Interviewer: How does a binder hold on to a largely helical surface where oily side chains lie among polar and charged ones? The target is a type II toxin-antitoxin system RelE/ParE family toxin from Gemmata, and the binder is a nanobody.

Target sequence: MSAVVSPAAQADTMAIALWYDQQPGRYGTAFNEAVRSAIRAISDAPRQFPPAEDAPTGREFREYFIERFQRRVIYQVRGEDVLVVAVIHSSRRPGAWHRNLPADPPSETT

Starting nanobody: QVQLQESGGGLVQAGGSLRLSCAASGSIDSNYFMGWYRQAPGKQREFVAISNKDRTIYAGSVKGRFTISRDNAKNTVYLQMNSLEPEDTAVYYCNVNNLITEYWGQGTQVTVSA

Predicted complex (target, then binder):
Amino acid sequence: MSAVVSPAAQADTMAIALWYDQQPGRYGTAFNEAVRSAIRAISDAPRQFPPAEDAPTGREFREYFIERFQRRVIYQVRGEDVLVVAVIHSSRRPGAWHRNLPADPPSETT
Amino acid sequence: QVQLQESGGGLVQAGGSLRLSCAASGSIDSNYFMGWYRQAPGKQREFVAISNKDRTIYAGSVKGRFTISRDNAKNTVYLQMNSLEPEDTAVYYCNVNNLITEYWGQGTQVTVSA
């Protein structure tokens, strides 16, 4: 079992959790726990979850859906290793959200 | 297994400064976040500051007054706290987190007197 979380995905996750802690209910800790559980499930069975919507051909991208928080954990399967590349809000237009991943997460502001 | 050792807490007058340190011992994953949370009596633990190699994030209440920094060679994170106010009185906790595992320190008391 080998999973790595990119620095960008770590930062996205933390920004989302901090946003939840500023809302009624303060769900930031629960969100981080849900992401951690998702990463554990991915590590246990990397190919059990569906391909990521509109994933580039030639590379194995898959997604884990966190229903409670409406977030998708996007990861790449690289042989025996897993790289988590994004944690994003579910998209109404899947292809559109894909194009914005490298620049900013939907909830990130400076 | 990682152990966190906080230091630098204490009593300070309002307007003063303190510098907190948190040294991590043991093996550290290269992708970890290090940072600080605080908890005042009777309140929920709240976020203060967190950093990794790409990003630094502050709570709005401390932005401009607190600065987080890291010494990666020593696996140590610092919190420079300037212009302290009585509202900053709390136990400050170090946190190390790589989204697979999470570690907390025992906490260090910061008390800001009027």

Designer: It has to cover the oily groups while finding partners for any polar ones it takes out of water. All the structures and binding effects we discuss are predicted by computer, with none measured at the bench. Residues are numbered sequentially along each chain, without an antibody scheme.

Interviewer: What happens with phenylalanine 33 to alanine, in the nanobody's CDR1 loop?

Designer: The mutant ranks far better and becomes the baseline, the design that mutations are made on and judged against. The starting nanobody has no reliable placement on the target, whereas this one docks with Ala33 just brushing target Gln10. The ring may be too bulky for a good fit there.

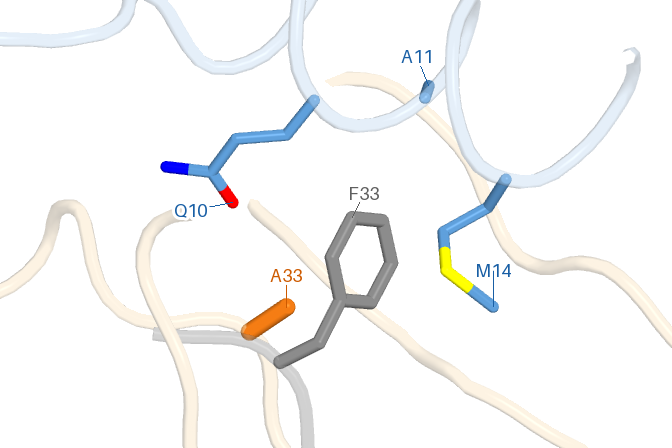
Phenylalanine 33 to alanine, with the old side chain gray, the new one orange, and target Gln10, Ala11 and Met14 blue. Only one of the repeated predictions is pictured each time, with dashes for its possible hydrogen bonds; the text counts only contacts that most of the models share.

Interviewer: And aspartate 29 to serine, in the same loop?

Designer: It ranks about the same, so Asp29 stays. Neither side chain keeps in contact with the target. A hydrogen bond appears elsewhere, from binder Gln44 to target Arg26, without evident benefit.

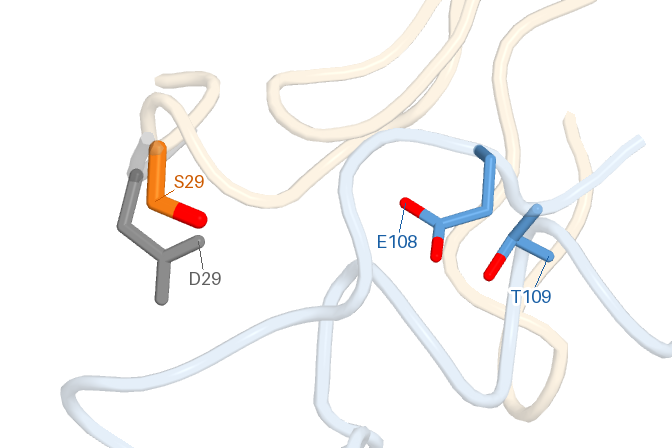
Aspartate 29 to serine, shown with target Glu108 and Thr109.

Interviewer: What about asparagine 97 to aspartate, in CDR3?

Designer: That ranks better and is carried forward. Asn97 only grazes target Gln10, but Asp97 forms a salt bridge with target Arg36, and binder Leu99 comes to rest against target Ile39. Asparagine and aspartate are nearly the same shape, so the negative charge is the likely cause.

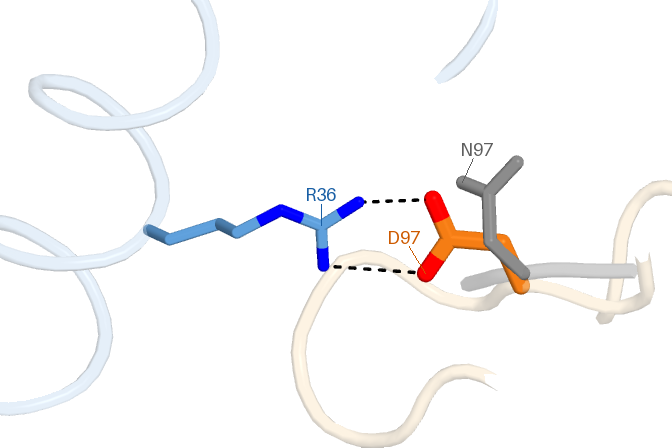
Asparagine 97 to aspartate, shown with target Arg36.

Interviewer: Suppose we combine asparagine 31 to tyrosine and tyrosine 32 to asparagine in CDR1 with asparagine 52 to lysine in CDR2.

Designer: The combination ranks far worse and is dropped. In the baseline, Asn31 lies against target Val4 and has a backbone hydrogen bond to target Gln10, which Tyr32 skims. Asn52 sits against target Pro7 and hydrogen bonds to its backbone and to Gln10. The mutant cannot be placed reliably, perhaps because this polar network is disrupted, but no single mutation can be blamed.

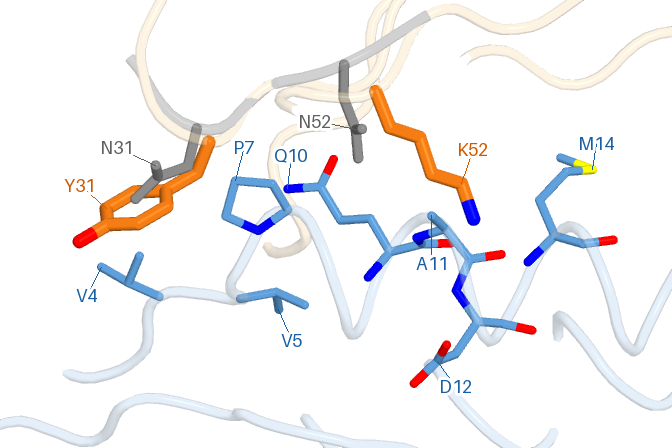
Asparagine 52 to lysine and asparagine 31 to tyrosine, laid onto the baseline pose with target residues including Val4, Pro7 and Gln10.

Interviewer: How about alanine 33 to phenylalanine, aspartate 54 to glutamate in CDR2, and aspartate 97 to asparagine?

Designer: Far worse is how they rank, and the baseline stands. Phe33 presses against target Gln10, Ala11 and Met14, while Glu54 keeps target Pro7 but loses Ala8, and Asn97 gives up the salt bridge. Binder Gln44 gains contact with target Arg26, but binder Phe47 leaves Met14, and hydrogen bonds vanish from binder Asn52 to Gln10 and from binder Arg55 to the Ala8 backbone. Undoing both earlier gains could explain the result, so the effect of Glu54 is unknown.

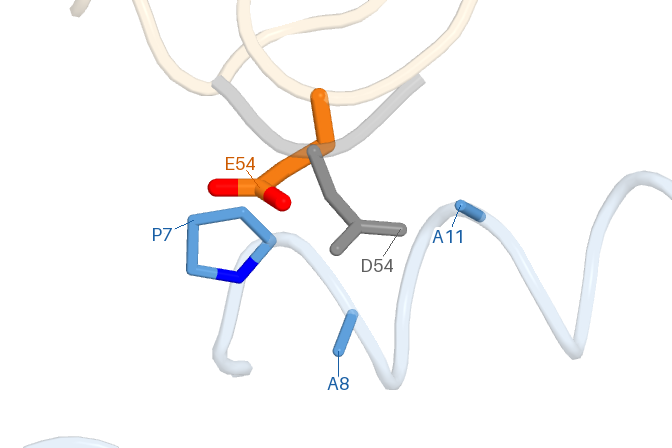
Aspartate 54 to glutamate, shown with target Pro7, Ala8 and Ala11.

Interviewer: What does asparagine 52 to glutamate do alone?

Designer: It ranks far worse, so Asn52 stays. No dependable docking remains. Asparagine's amide can donate a hydrogen bond to the backbone carbonyl of target Pro7 and also bond with target Gln10. Glutamate is longer, charged and unable to donate, which probably makes it a poor substitute.

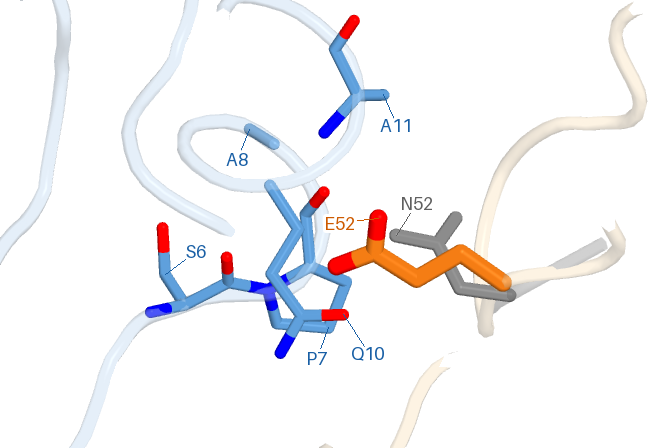
Asparagine 52 to glutamate, laid onto the baseline pose with target Ser6, Pro7, Ala8, Gln10 and Ala11.

Interviewer: Take aspartate 54 to valine and isoleucine 57 to leucine in CDR2, with threonine 101 to tyrosine in CDR3.

Designer: This mutant ranks better, and all three mutations enter the baseline. Val54 touches target Pro7, where aspartate also touches Ala8. Leu57 keeps target Met14 and Ala15 and trades Ala11 for Leu18. Tyr101 just reaches target Arg36, whereas threonine has no lasting contact. Elsewhere, binder Asn52 shifts its packing from Pro7 to Met14, binder Phe47 leaves Met14, binder Arg55 loses its bond to Ala8, and binder Glu102 lies against Arg36, near target Glu33. A better hydrophobic fit is plausible, but this mutant alone cannot assign the credit.

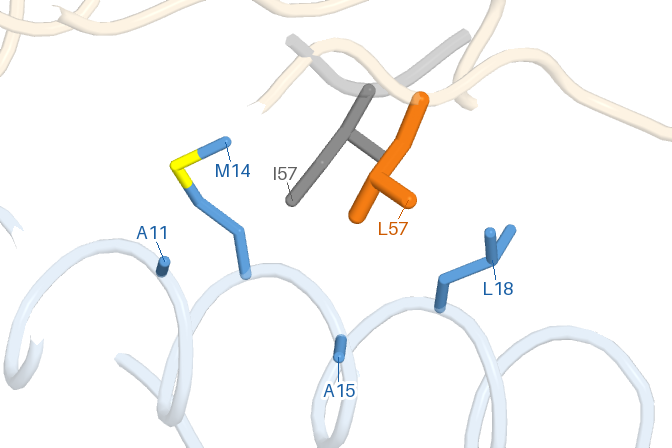
Isoleucine 57 to leucine, shown with target Ala11, Met14, Ala15 and Leu18.

Interviewer: What comes of glutamate 102 to leucine, in CDR3?

Designer: Leucine ranks better and is kept. Glu102 has a salt bridge with target Arg36, but it also sits near the like charge of target Glu33. Leu102 still lies against the arginine, whose long carbon chain can suit a hydrophobic partner. Removing the repulsion apparently outweighs losing this salt bridge.

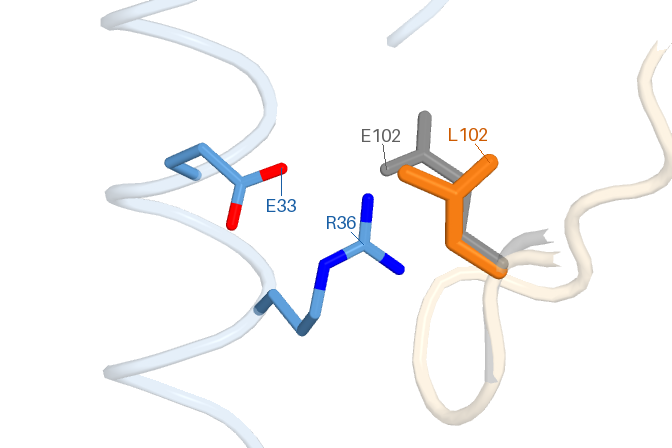
Glutamate 102 to leucine, shown with target Glu33 and Arg36.

Interviewer: And serine 51 to glutamate in CDR2, together with aspartate 97 to glutamate and tyrosine 101 to glutamate?

Designer: Together they rank far worse, and none is kept. Position 51 still skims target Met14, and position 101 target Arg36. Glu97 retains the salt bridge and gains a backbone hydrogen bond to target Gln10, while binder Asn31 loses its own. Those contacts hardly explain so large a fall, though partly burying extra negative charge may be costly.

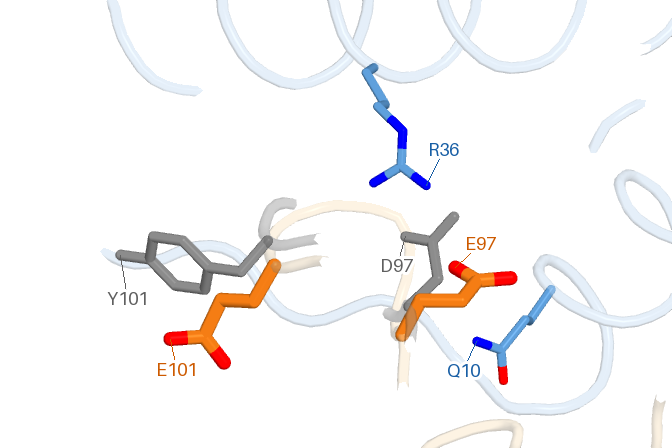
Aspartate 97 to glutamate and tyrosine 101 to glutamate, shown with target Gln10 and Arg36.

Interviewer: How does valine 54 to leucine fare?

Designer: The ranking is essentially unchanged, and Val54 remains. Both side chains rest on target Pro7, with valine also meeting target Ala11 and leucine meeting target Ala8. It looks like an even exchange of small nonpolar surfaces.

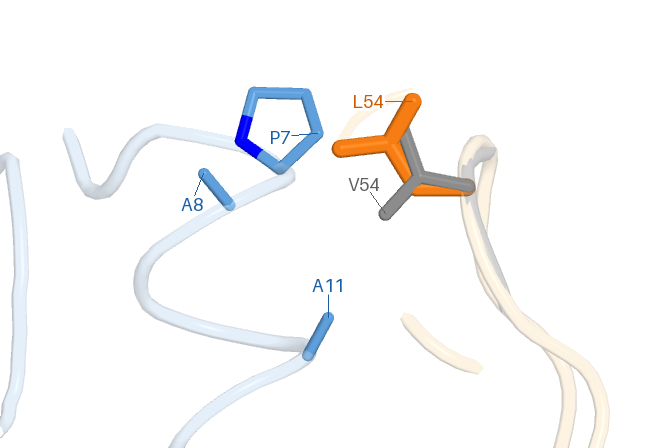
Valine 54 to leucine, shown with target Pro7, Ala8 and Ala11.

Interviewer: What about asparagine 98 to methionine, in CDR3?

Designer: It ranks far worse and is discarded. Asn98 lightly touches target Val5 and Gln10, and methionine only the latter. Binder Ala33 settles against Gln10, while binder Asn31 swaps its backbone hydrogen bond to Gln10 for a bond to the Val5 backbone and contact with target Pro7. The direct contacts explain little, so Asn98 may matter by keeping the loops arranged.

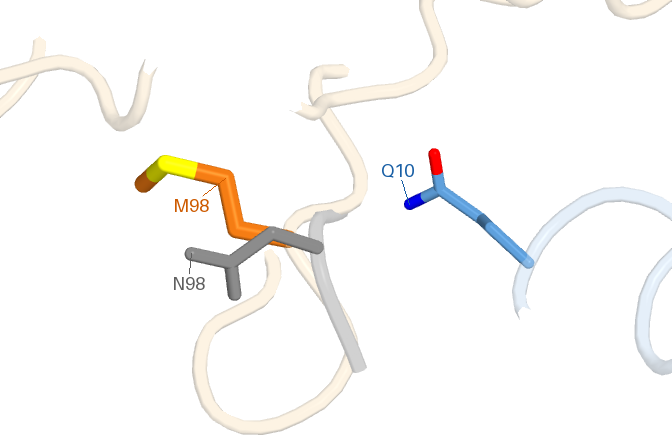
Asparagine 98 to methionine, shown with target Gln10.

Interviewer: And alanine 33 to tyrosine?

Designer: Tyrosine ranks far worse, leaving Ala33 in place. Alanine only brushes target Gln10 and Met14. Tyr33 presses on both and on target Ala11, and hydrogen bonds to the Gln10 and Ala11 backbone. However, binder Asn52, Leu57 and Leu99 lose their packing with target Met14, Leu18 and Val35, respectively. As with phenylalanine, a large ring seems to make its own contacts at the expense of others.

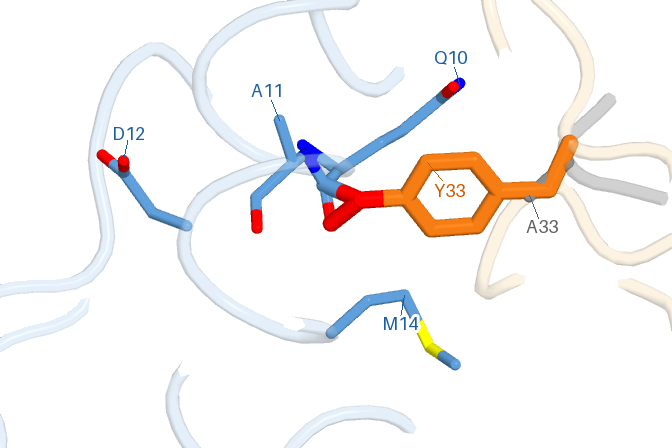
Alanine 33 to tyrosine, shown with target Gln10, Ala11, Asp12 and Met14.

Interviewer: Where does leucine 102 to phenylalanine land?

Designer: It ranks far worse than the baseline, which keeps Leu102. Either residue lies against target Arg36, but in the mutant binder Leu99 loses target Val35. The rigid ring may displace CDR3, although the visible change is small for such a drop.

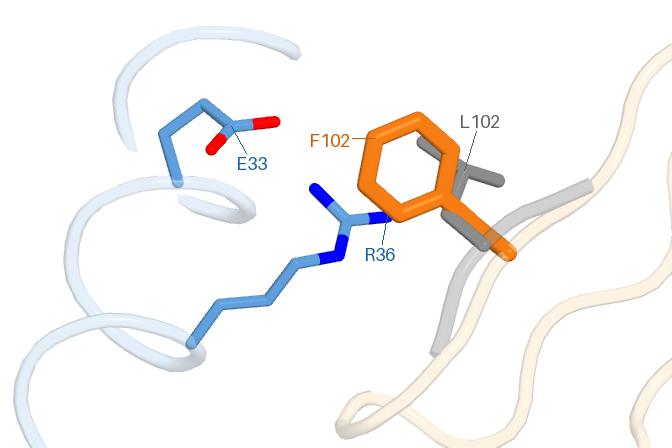
Leucine 102 to phenylalanine, shown with target Glu33 and Arg36.

Interviewer: What is the effect of leucine 57 to lysine?

Designer: The mutant ranks far worse and is set aside. Leu57 covers a hydrophobic patch formed by target Met14, Ala15 and Leu18, and with lysine the nanobody finds no convincing position. A charge on that patch would presumably lose water without gaining a partner.

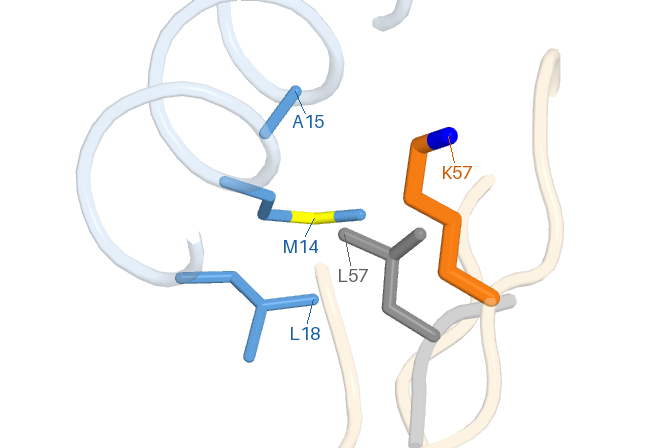
Leucine 57 to lysine, laid onto the baseline pose with target Met14, Ala15 and Leu18.

Interviewer: And aspartate 97 to asparagine by itself?

Designer: That ranks far worse, so Asp97 is retained. The salt bridge to target Arg36 fades to a glancing contact, binder Leu102 comes off that arginine, and binder Leu99 comes off target Val35. This suggests that the charge pair also positions the hydrophobic residues of CDR3.

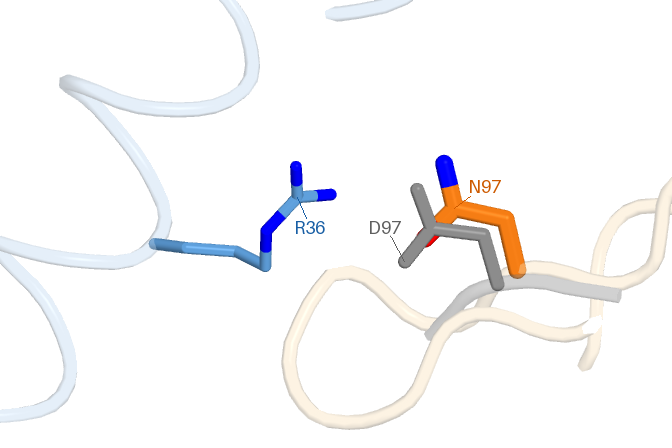
Aspartate 97 to asparagine, shown with target Arg36.

Interviewer: How about tyrosine 32 to leucine?

Designer: Leucine ranks worse, and Tyr32 stays. Both make only faint contact with target Gln10, but the backbone hydrogen bond to that glutamine moves from binder Asn31 to binder Ala33. The tyrosine may therefore help to shape CDR1.

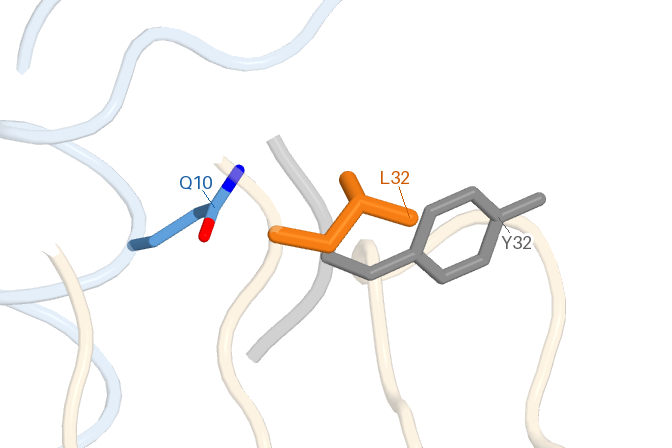
Tyrosine 32 to leucine, shown with target Gln10.

Interviewer: What happens with leucine 57 to isoleucine?

Designer: The reversal ranks worse and is not adopted. Both isomers meet target Met14, Ala15 and Leu18, so the contacts do not explain the difference, though leucine's branching may fit more snugly. It does isolate one of the three mutations that arrive together earlier, supporting a share of that gain for Leu57.

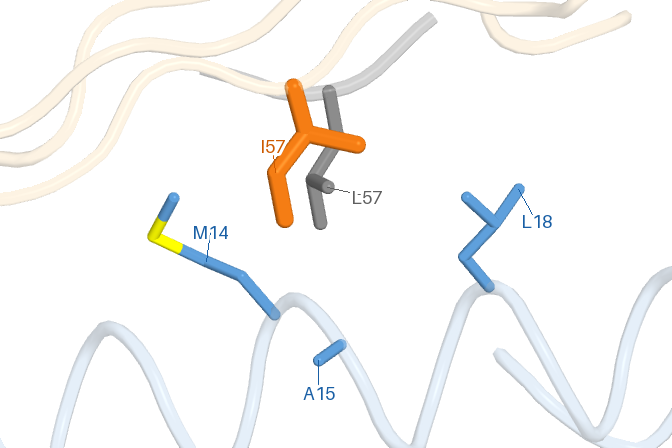
Leucine 57 to isoleucine, shown with target Met14, Ala15 and Leu18.

Interviewer: Consider asparagine 31 to valine, aspartate 97 to leucine and, also in CDR3, leucine 99 to glutamate.

Designer: They rank far worse, and the baseline holds. The mutant has no trustworthy docking. It alters the residue whose backbone bond reaches target Gln10, removes the acid paired with target Arg36, and puts a charge where Leu99 nestles among target Val5, Gln10, Thr13 and Val35. Any of these could hurt, and their effects cannot be separated.

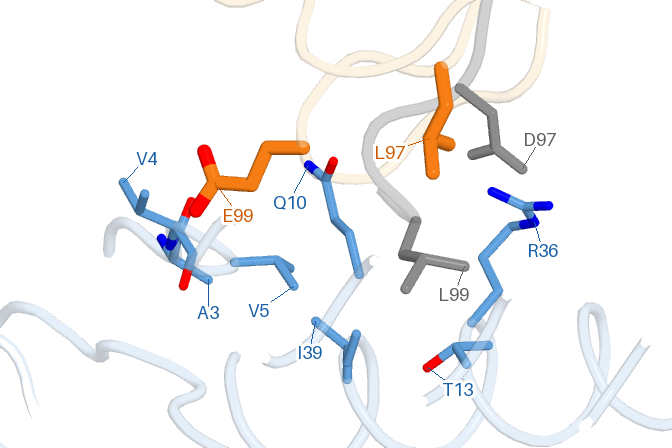
Leucine 99 to glutamate and aspartate 97 to leucine, laid onto the baseline pose with target residues including Val5, Gln10, Thr13 and Arg36.

Interviewer: And leucine 99 to isoleucine?

Designer: Isoleucine ranks far worse, so Leu99 remains. Both touch target Val5, Gln10 and Thr13, but isoleucine meets target Ile39 in place of Val35. With size and hydrophobicity so similar, shape is the probable cause.

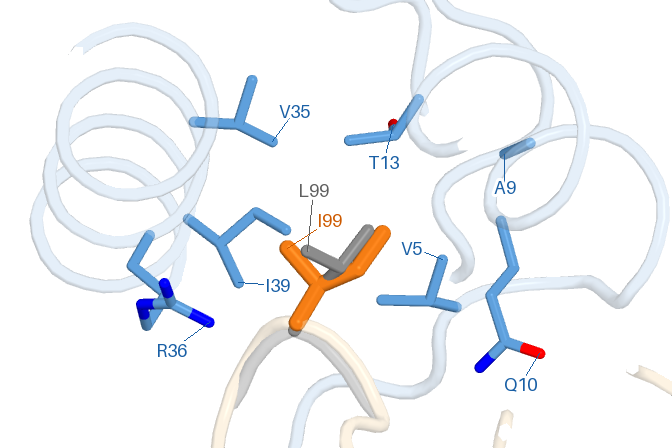
Leucine 99 to isoleucine, shown with target residues including Val5, Gln10, Thr13, Val35 and Ile39.

Interviewer: Which design is best overall?

Designer: It carries phenylalanine 33 to alanine, aspartate 54 to valine, isoleucine 57 to leucine, asparagine 97 to aspartate, threonine 101 to tyrosine and glutamate 102 to leucine. It ranks far better than the start, and its interface is predicted with confidence.

Final nanobody: QVQLQESGGGLVQAGGSLRLSCAASGSIDSNYAMGWYRQAPGKQREFVAISNKVRTLYAGSVKGRFTISRDNAKNTVYLQMNSLEPEDTAVYYCNVDNLIYLYWGQGTQVTVSA

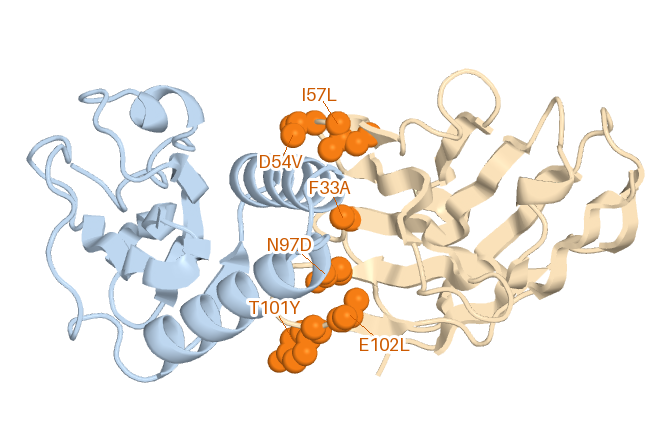
The whole final complex, with the target pale blue, the binder pale orange and the side chains that differ from the start as orange spheres.

Interviewer: So what does this target want from a binder?

Designer: The predictions favor closely fitted aliphatic side chains around a few polar anchors. Binder Leu57 covers target Met14, Ala15 and Leu18, helped by binder Ile50 and framework Phe47. Binder Leu99 fits among target Val5, Gln10, Thr13 and Val35, with binder Ile100 on the target strand at Ala3 and Val5. At both 57 and 99, leucine is preferred even to isoleucine.

For the anchors, they favor binder Asp97 paired with target Arg36, and binder Asn52 hydrogen bonded to target Pro7 and Gln10, alongside the backbone bond from binder Asn31 to Gln10. Binder position 33 does best small and position 102 as leucine, while 54 accepts valine or leucine.

They argue against aromatic rings at binder positions 33 and 102, glutamate at 52, lysine at 57, an acid beside target Glu33, and losing the charge at 97. They also favor keeping binder Tyr32 and Asn98, which matter more than their light contacts suggest.